The target was a HIT domain-containing protein from Hahella.

Target sequence: MPDCLFCLIAKDHEPSSCVFEDADCKVFLDIYPVSKGHMLIIPKNHYVTYDELSDRLRESLSKVTHLMCKAVMASDLAPLGYNIQVNNGTAANQHVPHLHIHVIPRYRGDVIKVMTHFLLQAPGIFIGKRSHKSLSPVVDIIRSAISDLENQPTISTG

Starting minibinder: MIFNRPLDEEDMEILYRMKEVYYGDDDWGSEETIKELAELTKKLFRRLAGGNEDKYQYYLDKYLQ

In silico complex, binder last:
Amino acid sequence: MPDCLFCLIAKDHEPSSCVFEDADCKVFLDIYPVSKGHMLIIPKNHYVTYDELSDRLRESLSKVTHLMCKAVMASDLAPLGYNIQVNNGTAANQHVPHLHIHVIPRYRGDVIKVMTHFLLQAPGIFIGKRSHKSLSPVVDIIRSAISDLENQPTISTG
Amino acid sequence: MIFNRPLDEEDMEILYRMKEVYYGDDDWGSEETIKELAELTKKLFRRLAGGNEDKYQYYLDKYLQ
């Protein structure tokens, strides 16, 4: 069976900078990030496009996406906002045929960095990828925010 | 796409410097990195505009607001 890259990541057969995982979903940092904290949210089972999802899995992905958005906004990354993007089909620039939801944090004055990312997609440029070692501090920040949201302390009576 | 002509050696030199600055910054866009990327982007836009100030202003407005 030919293995898709994201299926391999879901099975831990390919390295990733993972920030969250449950029974249905895995979330990891994009190695060609548009911005600091750019996350990809995938179903562990192979689905190509959003319209192929079962109701149960759509709900699961939606819950995880919502959690990631809350976490990144609460994190020490301190973004001013974020984009959620899903590319479905080759005509919509889906380059890996395994459904992935982008969460792209946005920062004050980040147009230059976003434009740089776009310009570096130009013909004849060998784009660099971020190493998993260089992504590790970002993983730690996002994981900490997720943990805080899921494990909020109980306030003692005063 | 802004690349509406073949890129020459000087354009590529600018892009390679942008790559070095963008991927060499472990701070993920320090203030110094943002300033250098902005200057490199403007330098590339001036070259792509071919010395036409109106076209250069168009690139700034369209892509950098």

All structures and binding outcomes described here come from computer prediction, not from experiment.

Round 1 made the mutation Tyr63Met in the binder's third helix, where the tyrosine lay against target Met115. Computed binding went down sharply, and the variant could not be placed on the target with confidence. The broad ring may have supported this contact in a way that a flexible chain could not.

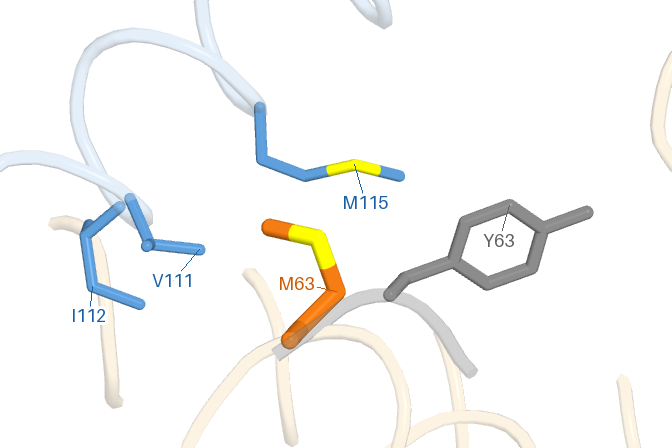
Tyr63Met overlaid on the earlier pose near target Val111, Ile112 and Met115, with the old side chain gray, the new one orange and target residues blue. Throughout, dashed lines are the polar contacts of just the one model drawn; only those that persist from model to model count as bonds in the text.

In round 2, Met12Asn replaced a first-helix residue that touched target Ile125. The variant was a poorer predicted binder than the baseline, still the starting design, and its pose was uncertain. Short, polar asparagine was probably a weak partner for isoleucine.

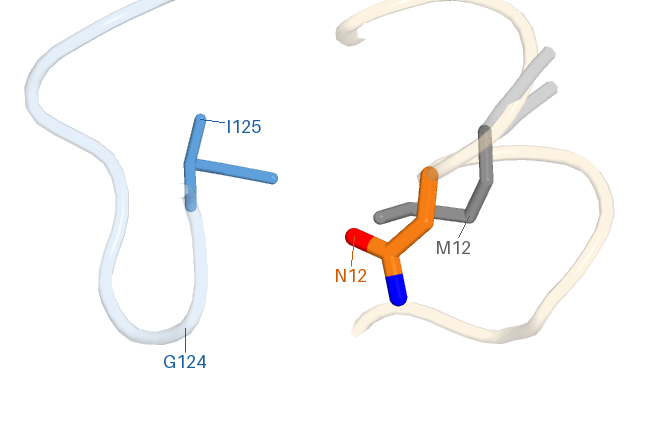
Met12Asn near target Gly124 and Ile125.

Round 3 combined Met1Glu/Ile2Asp/Phe45Met. In the binder's opening loop, Met1 rested on target Phe118 and Ile2 grazed Leu119, while Phe45 in the second helix met target Met115. The prediction showed a large loss, with no reliable pose. Placing acids beside a hydrophobic surface and removing an aromatic ring could both have hurt, but their effects were not separated.

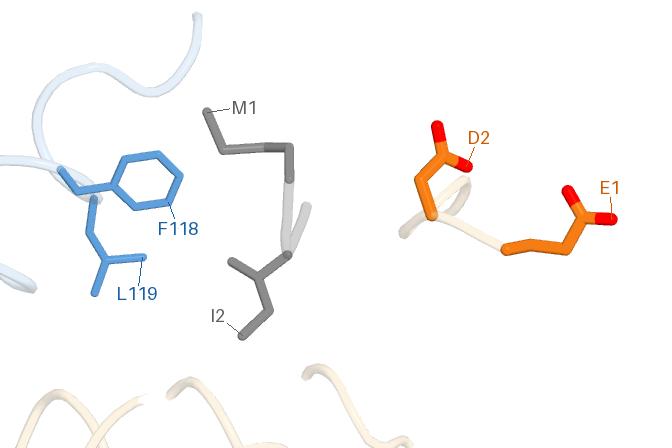
Ile2Asp and Met1Glu overlaid on the earlier pose near target Phe118 and Leu119.

Ile34Val/Leu37Met/Leu64Met followed in round 4. The binder's second-helix residues Ile34 and Leu37 respectively brushed target Ile112 and leaned on Thr116, and its Leu64, near the chain's end, touched target Met115. This variant was predicted to bind far worse and had no dependable placement. All three replacements were hydrophobic, which suggests that shape mattered too, though no single mutation could be blamed.

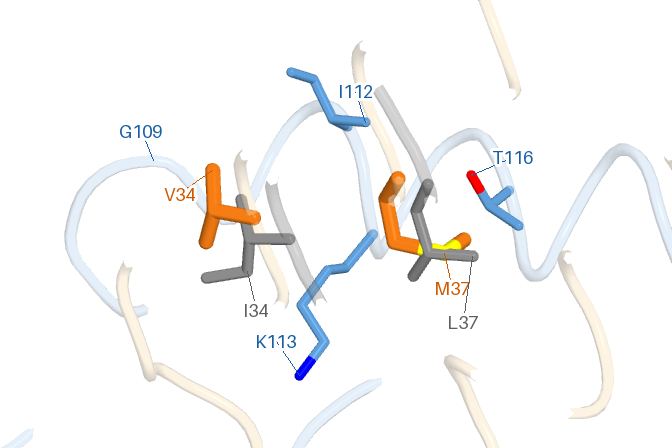
Leu37Met and Ile34Val near target Gly109, Ile112, Lys113 and Thr116.

Round 5 tested Lys19Val in the first helix. The lysine lay along target Leu120 and hydrogen-bonded to the backbone of Phe126. The variant came out far behind in the prediction, without a trustworthy pose. Valine branches close to the backbone, so it may have strained the helix or crowded the target.

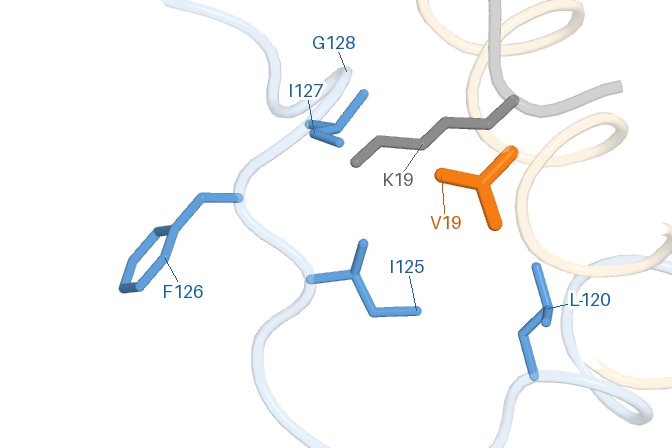
Lys19Val near target Leu120, Ile125, Phe126, Ile127 and Gly128.

Round 6 changed the binder's leucine against target Thr116 on its own, as Leu37Lys. Computed binding fell steeply, and no clear binding arrangement emerged. A positive charge probably suited neither a packed position nor the neighborhood of target Lys113.

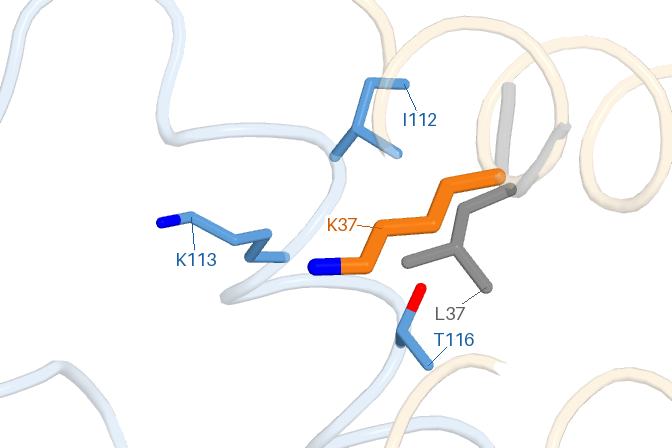
Leu37Lys overlaid on the earlier pose near target Ile112, Lys113 and Thr116.

Met1Ile, in round 7, altered the terminal residue that rested on target Phe118. The result was a predicted loss. Ile1 found no lasting contact, and binder Ala38 left target Ile112, although binder Lys19 gained packing on target Phe126. Isoleucine's early branch may have kept it from reaching the Phe118 ring.

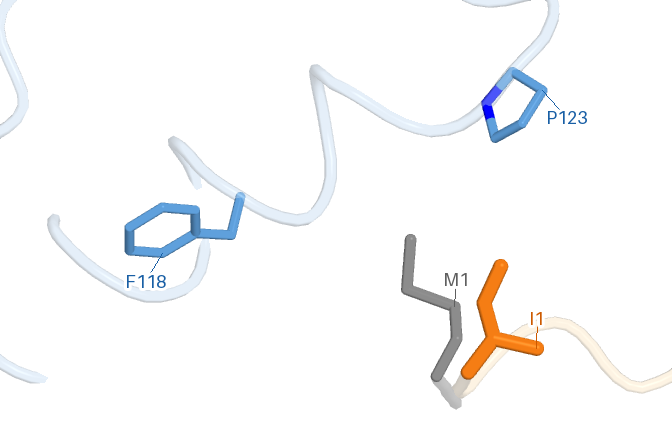
Met1Ile near target Phe118 and Pro123.

Round 8 revisited the same contact with target Phe118 through Met1Leu. Computed binding was essentially unchanged, and the starting design remained the baseline. Leu1 kept the contact, perhaps because leucine branches farther out than isoleucine and better mimics methionine.

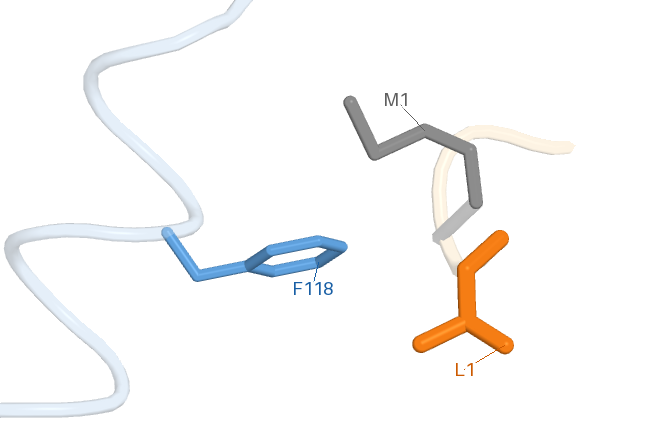
Met1Leu beside target Phe118.

In round 9, Lys19Ala shortened the side chain that touched target Leu120 and bonded to the Phe126 backbone. The variant was a better predicted binder and became the baseline. Ala19 nestled against target Leu120 and Ile127. Binder Leu15 also reached Leu120, binder Tyr16 moved from target Ile125 to Ile127, and binder Tyr22 gained a hydrogen bond to the backbone of target Val34. Meanwhile, binder Met12 left Ile125, and binder Tyr23 lost its bond to the backbone of target Gly128. The lysine's hydrogen bond was evidently dispensable, and small, helix-favoring alanine probably allowed a close fit that valine did not.

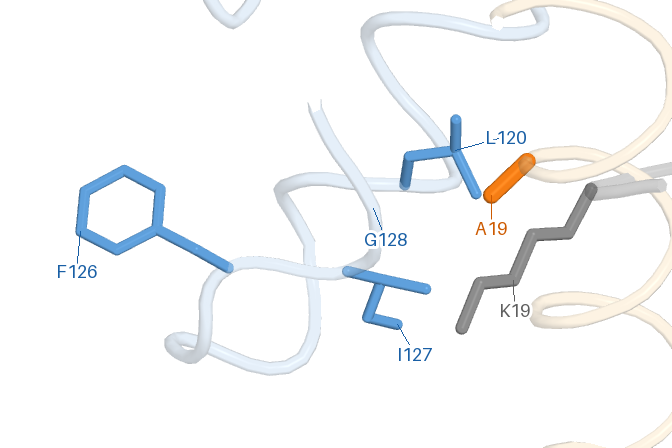
Lys19Ala near target Leu120, Phe126, Ile127 and Gly128.

Round 10 applied Phe3Tyr to the new baseline, adding a hydroxyl to the loop residue that lay on target Leu119 and Ala122. Computed binding dropped a long way, and the pose became unreliable. The hydroxyl may have been hard to accommodate in this particular design, but the contacts did not reveal why.

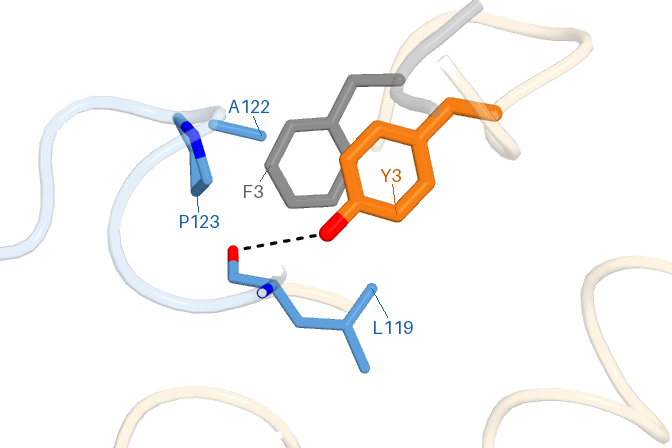
Phe3Tyr near target Leu119, Ala122 and Pro123.

Round 11 tested Tyr22Ala in the first helix. The tyrosine packed against target Lys113 and Thr116 and hydrogen-bonded to the backbone of target Val34, while its own backbone bonded to target Arg130. The variant was a much poorer predicted binder, with no well-defined placement. Alanine could supply neither the ring nor the hydroxyl, which likely tied a target helix and loop to the binder together.

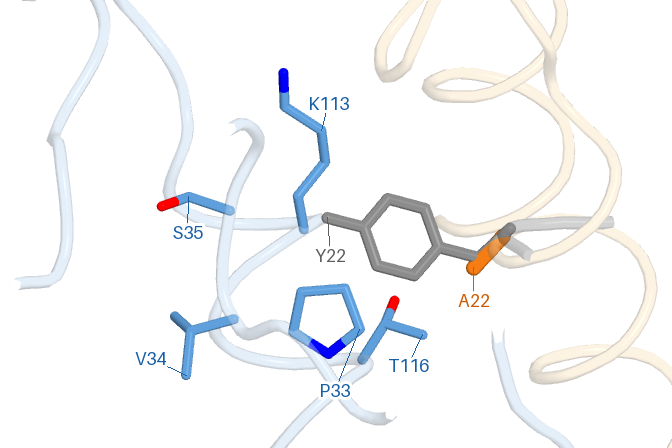
Tyr22Ala overlaid on the earlier pose near target Pro33, Val34, Ser35, Lys113 and Thr116.

Tyr23Phe, in round 12, removed the hydroxyl from the neighboring binder residue, which touched target Pro33, Leu120, Gly128, Lys129 and Arg130. A large predicted loss followed, and the pose was uncertain. The hydroxyl may have suited these partly polar surroundings, but it had no steady hydrogen bond in this baseline, so the contacts left the loss unexplained.

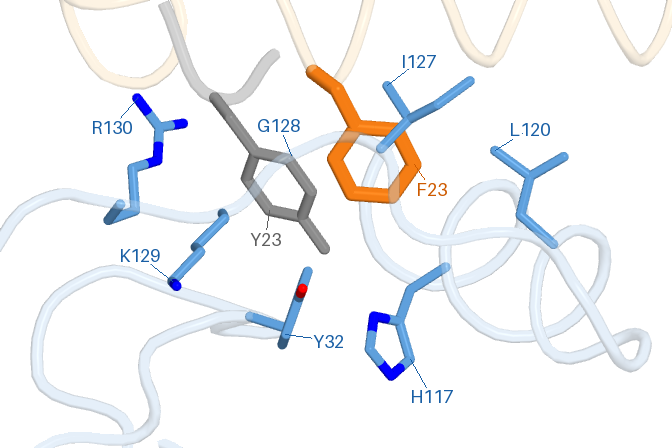
Tyr23Phe near target Tyr32, His117, Leu120 and Ile127 through Arg130.

Round 13 introduced Val21Ile at a first-helix position with no persistent target contact. The variant came out ahead in the prediction and was carried forward alongside Lys19Ala. Ile21 also stayed clear of the target, but binder Ile2 now reached target Met115. The benefit was presumably indirect, perhaps through better packing within the binder.

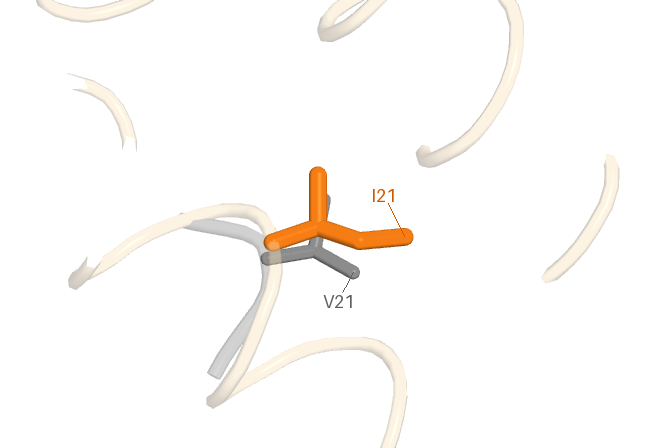
Val21Ile, with no target residue close enough to be drawn.

Round 14 repeated Tyr22Ala on this baseline, where the ring lay against target Lys113 and Thr116 and the residue's backbone bonded to target Arg130. Again the variant was predicted to bind far worse and could not be positioned reliably. Since this baseline lacked the bond to target Val34, the ring's packing appeared important in itself.

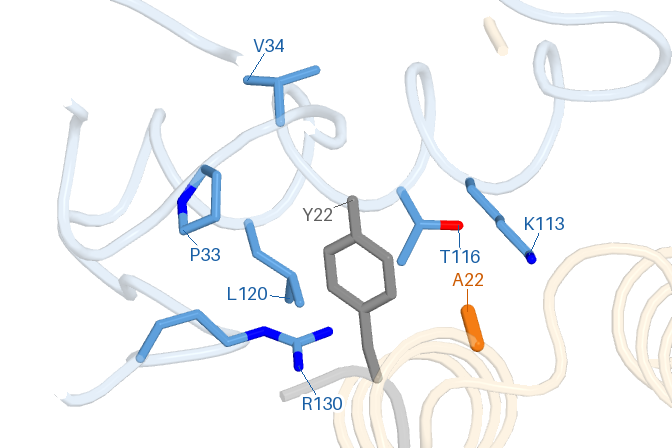
Tyr22Ala near target Pro33, Val34, Lys113, Thr116, Leu120 and Arg130.

Round 15 returned to Tyr63Met, with the tyrosine still resting on target Met115. Computed binding went down heavily. Met63 touched target Met115 and Leu119, and binder Leu7 reached target Ile125. However, binder Ile2 lost Met115 and Leu119, and binder Phe3 lost target Ala122. The methionine may have unsettled the opening loop, which shared this patch of the target.

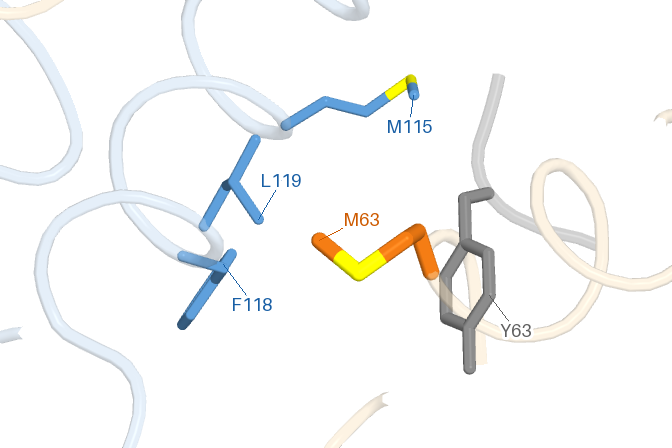
Tyr63Met near target Met115, Phe118 and Leu119, with the old binder overlaid on the new pose.

Round 16 combined Phe3Tyr/Gly29Asp/Thr41Ile. Binder Phe3 lay on target Leu119, Ala122 and Ile125. Gly29, in the loop after the first helix, only skimmed target Lys113, and Thr41, in the second helix, lightly touched target Met115, Thr116 and Leu119. The combination was predicted to bind better, and all three mutations entered the baseline.

Tyr3 kept the ring's contacts and hydrogen-bonded to the Leu119 backbone. Asp29 formed salt bridges with target Lys36 and Lys113, and Ile41 settled onto Met115 and Leu119. Binder Leu15 gained target Ile127, while binder Trp28 gave up a backbone bond to Lys113 and its contact with target Val138. An acid beside lysines and a nonpolar side chain on a hydrophobic patch were both plausible improvements, but no mutation could be credited individually. Phe3Tyr alone had been a large predicted loss in round 10, so its effect seemed to depend on the surrounding sequence.

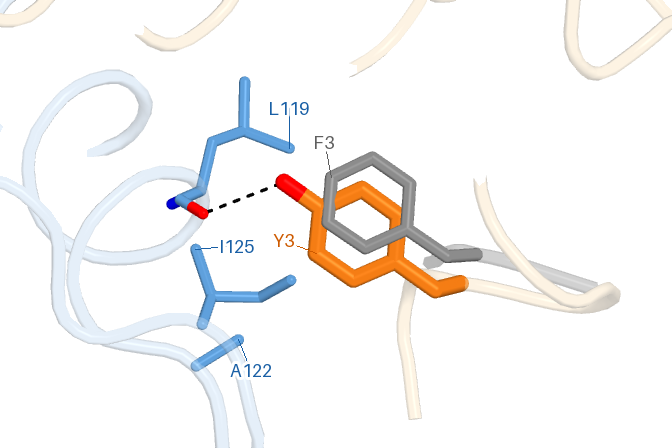
Phe3Tyr near target Leu119, Ala122 and Ile125.

In round 17, Ile41Phe enlarged the side chain lying on target Met115 and Leu119. The variant finished well behind the baseline in the prediction. Phe41 additionally reached target Ile112 and Thr116, and binder Tyr22 gained target His117. Yet binder Ile2 and Tyr3 both came off Leu119, and Tyr3 lost its hydrogen bond. The ring was probably too bulky and displaced the opening loop.

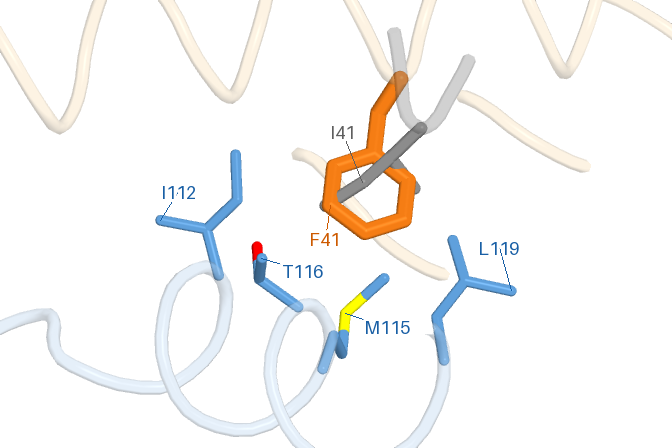
Ile41Phe near target Ile112, Met115, Thr116 and Leu119.

Round 18 tested Tyr3Phe/Tyr22Ala/Asp29Asn. Binder Tyr3 bonded to the backbone of target Leu119, and Asp29 paired with target Lys36 and Lys113. Binder Tyr22 bonded to target Pro33, Val34 and Arg130 and packed against Lys113, Thr116 and Leu120. The predicted loss was large. Phe3 lay on target Leu119, Ala122 and Pro123 without a hydrogen bond, while Ala22 and Asn29 made only glancing contacts. Binder Trp28 regained its bond to Lys113, but binder Leu15 lost target Ile127, and binder Tyr23 lost target Lys129 and a hydrogen bond to Gln121. Given the earlier rounds, Tyr22Ala could have been enough, though the vanished salt bridges may have contributed.

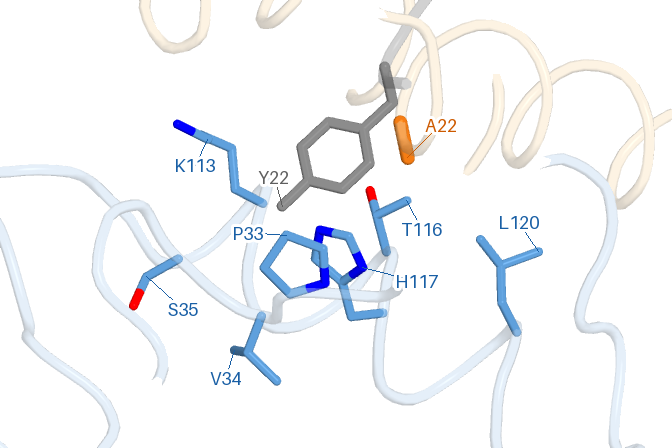
Tyr22Ala near target Pro33, Val34, Ser35, Lys113, Thr116, His117 and Leu120.

Leu7Met, in round 19, changed an opening-loop residue that just grazed target Ile125. The variant was a poorer predicted binder. Met7 only brushed target Pro123, and binder Tyr23 gained target Tyr32, but binder Leu15 lost target Leu120. That shift may have reflected looser seating of the first helix.

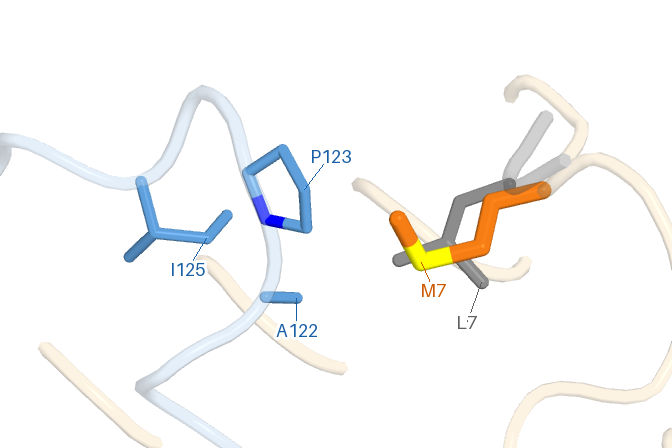
Leu7Met near target Ala122, Pro123 and Ile125.

The best design overall was that of round 16, carrying Phe3Tyr/Lys19Ala/Val21Ile/Gly29Asp/Thr41Ile. It was predicted to bind far better than the starting design, and its interface was modelled with confidence.

Final sequence: MIYNRPLDEEDMEILYRMAEIYYGDDDWDSEETIKELAELIKKLFRRLAGGNEDKYQYYLDKYLQ

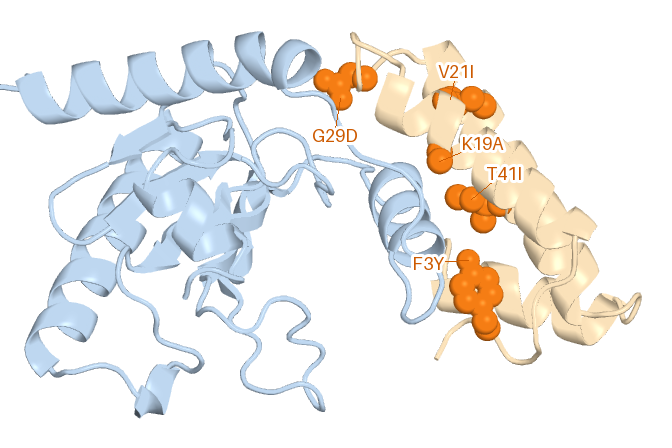
The final complex, with the target pale blue, the binder pale orange and the side chains that differ from the start as orange spheres.

The predictions favored closely fitted, mostly hydrophobic cover for the target's helical patch of Ile112, Met115, Thr116 and Leu119. The binder supplied it through Ile2, Met18, Ile34, Leu37, Ala38, Ile41, Leu44, Phe45, Tyr63 and Leu64. Next to that patch, target Leu120 and Ile127 were best met by a small alanine at binder position 19, supported by Leu15 and Tyr16. Tyrosines were favored at binder positions 22 and 23, combining ring packing with hydrogen bonds to the backbone of target Pro33 and Val34 and to target Gln121, while binder Trp28 covered target Pro33, Ser35, Lys36 and Arg130. An acid at binder position 29, facing target Lys36 and Lys113, was favored as part of a combination with Tyr3 and Ile41. Isoleucine at binder position 21 helped without touching the target.

The predictions disfavored stripping the ring from binder position 22 or 63, or the hydroxyl from position 23. They also went against lysine at 37, asparagine at 12, methionine at 7, early-branching side chains at 1 and 19, and phenylalanine at 41, where wider contact came at the expense of neighboring residues.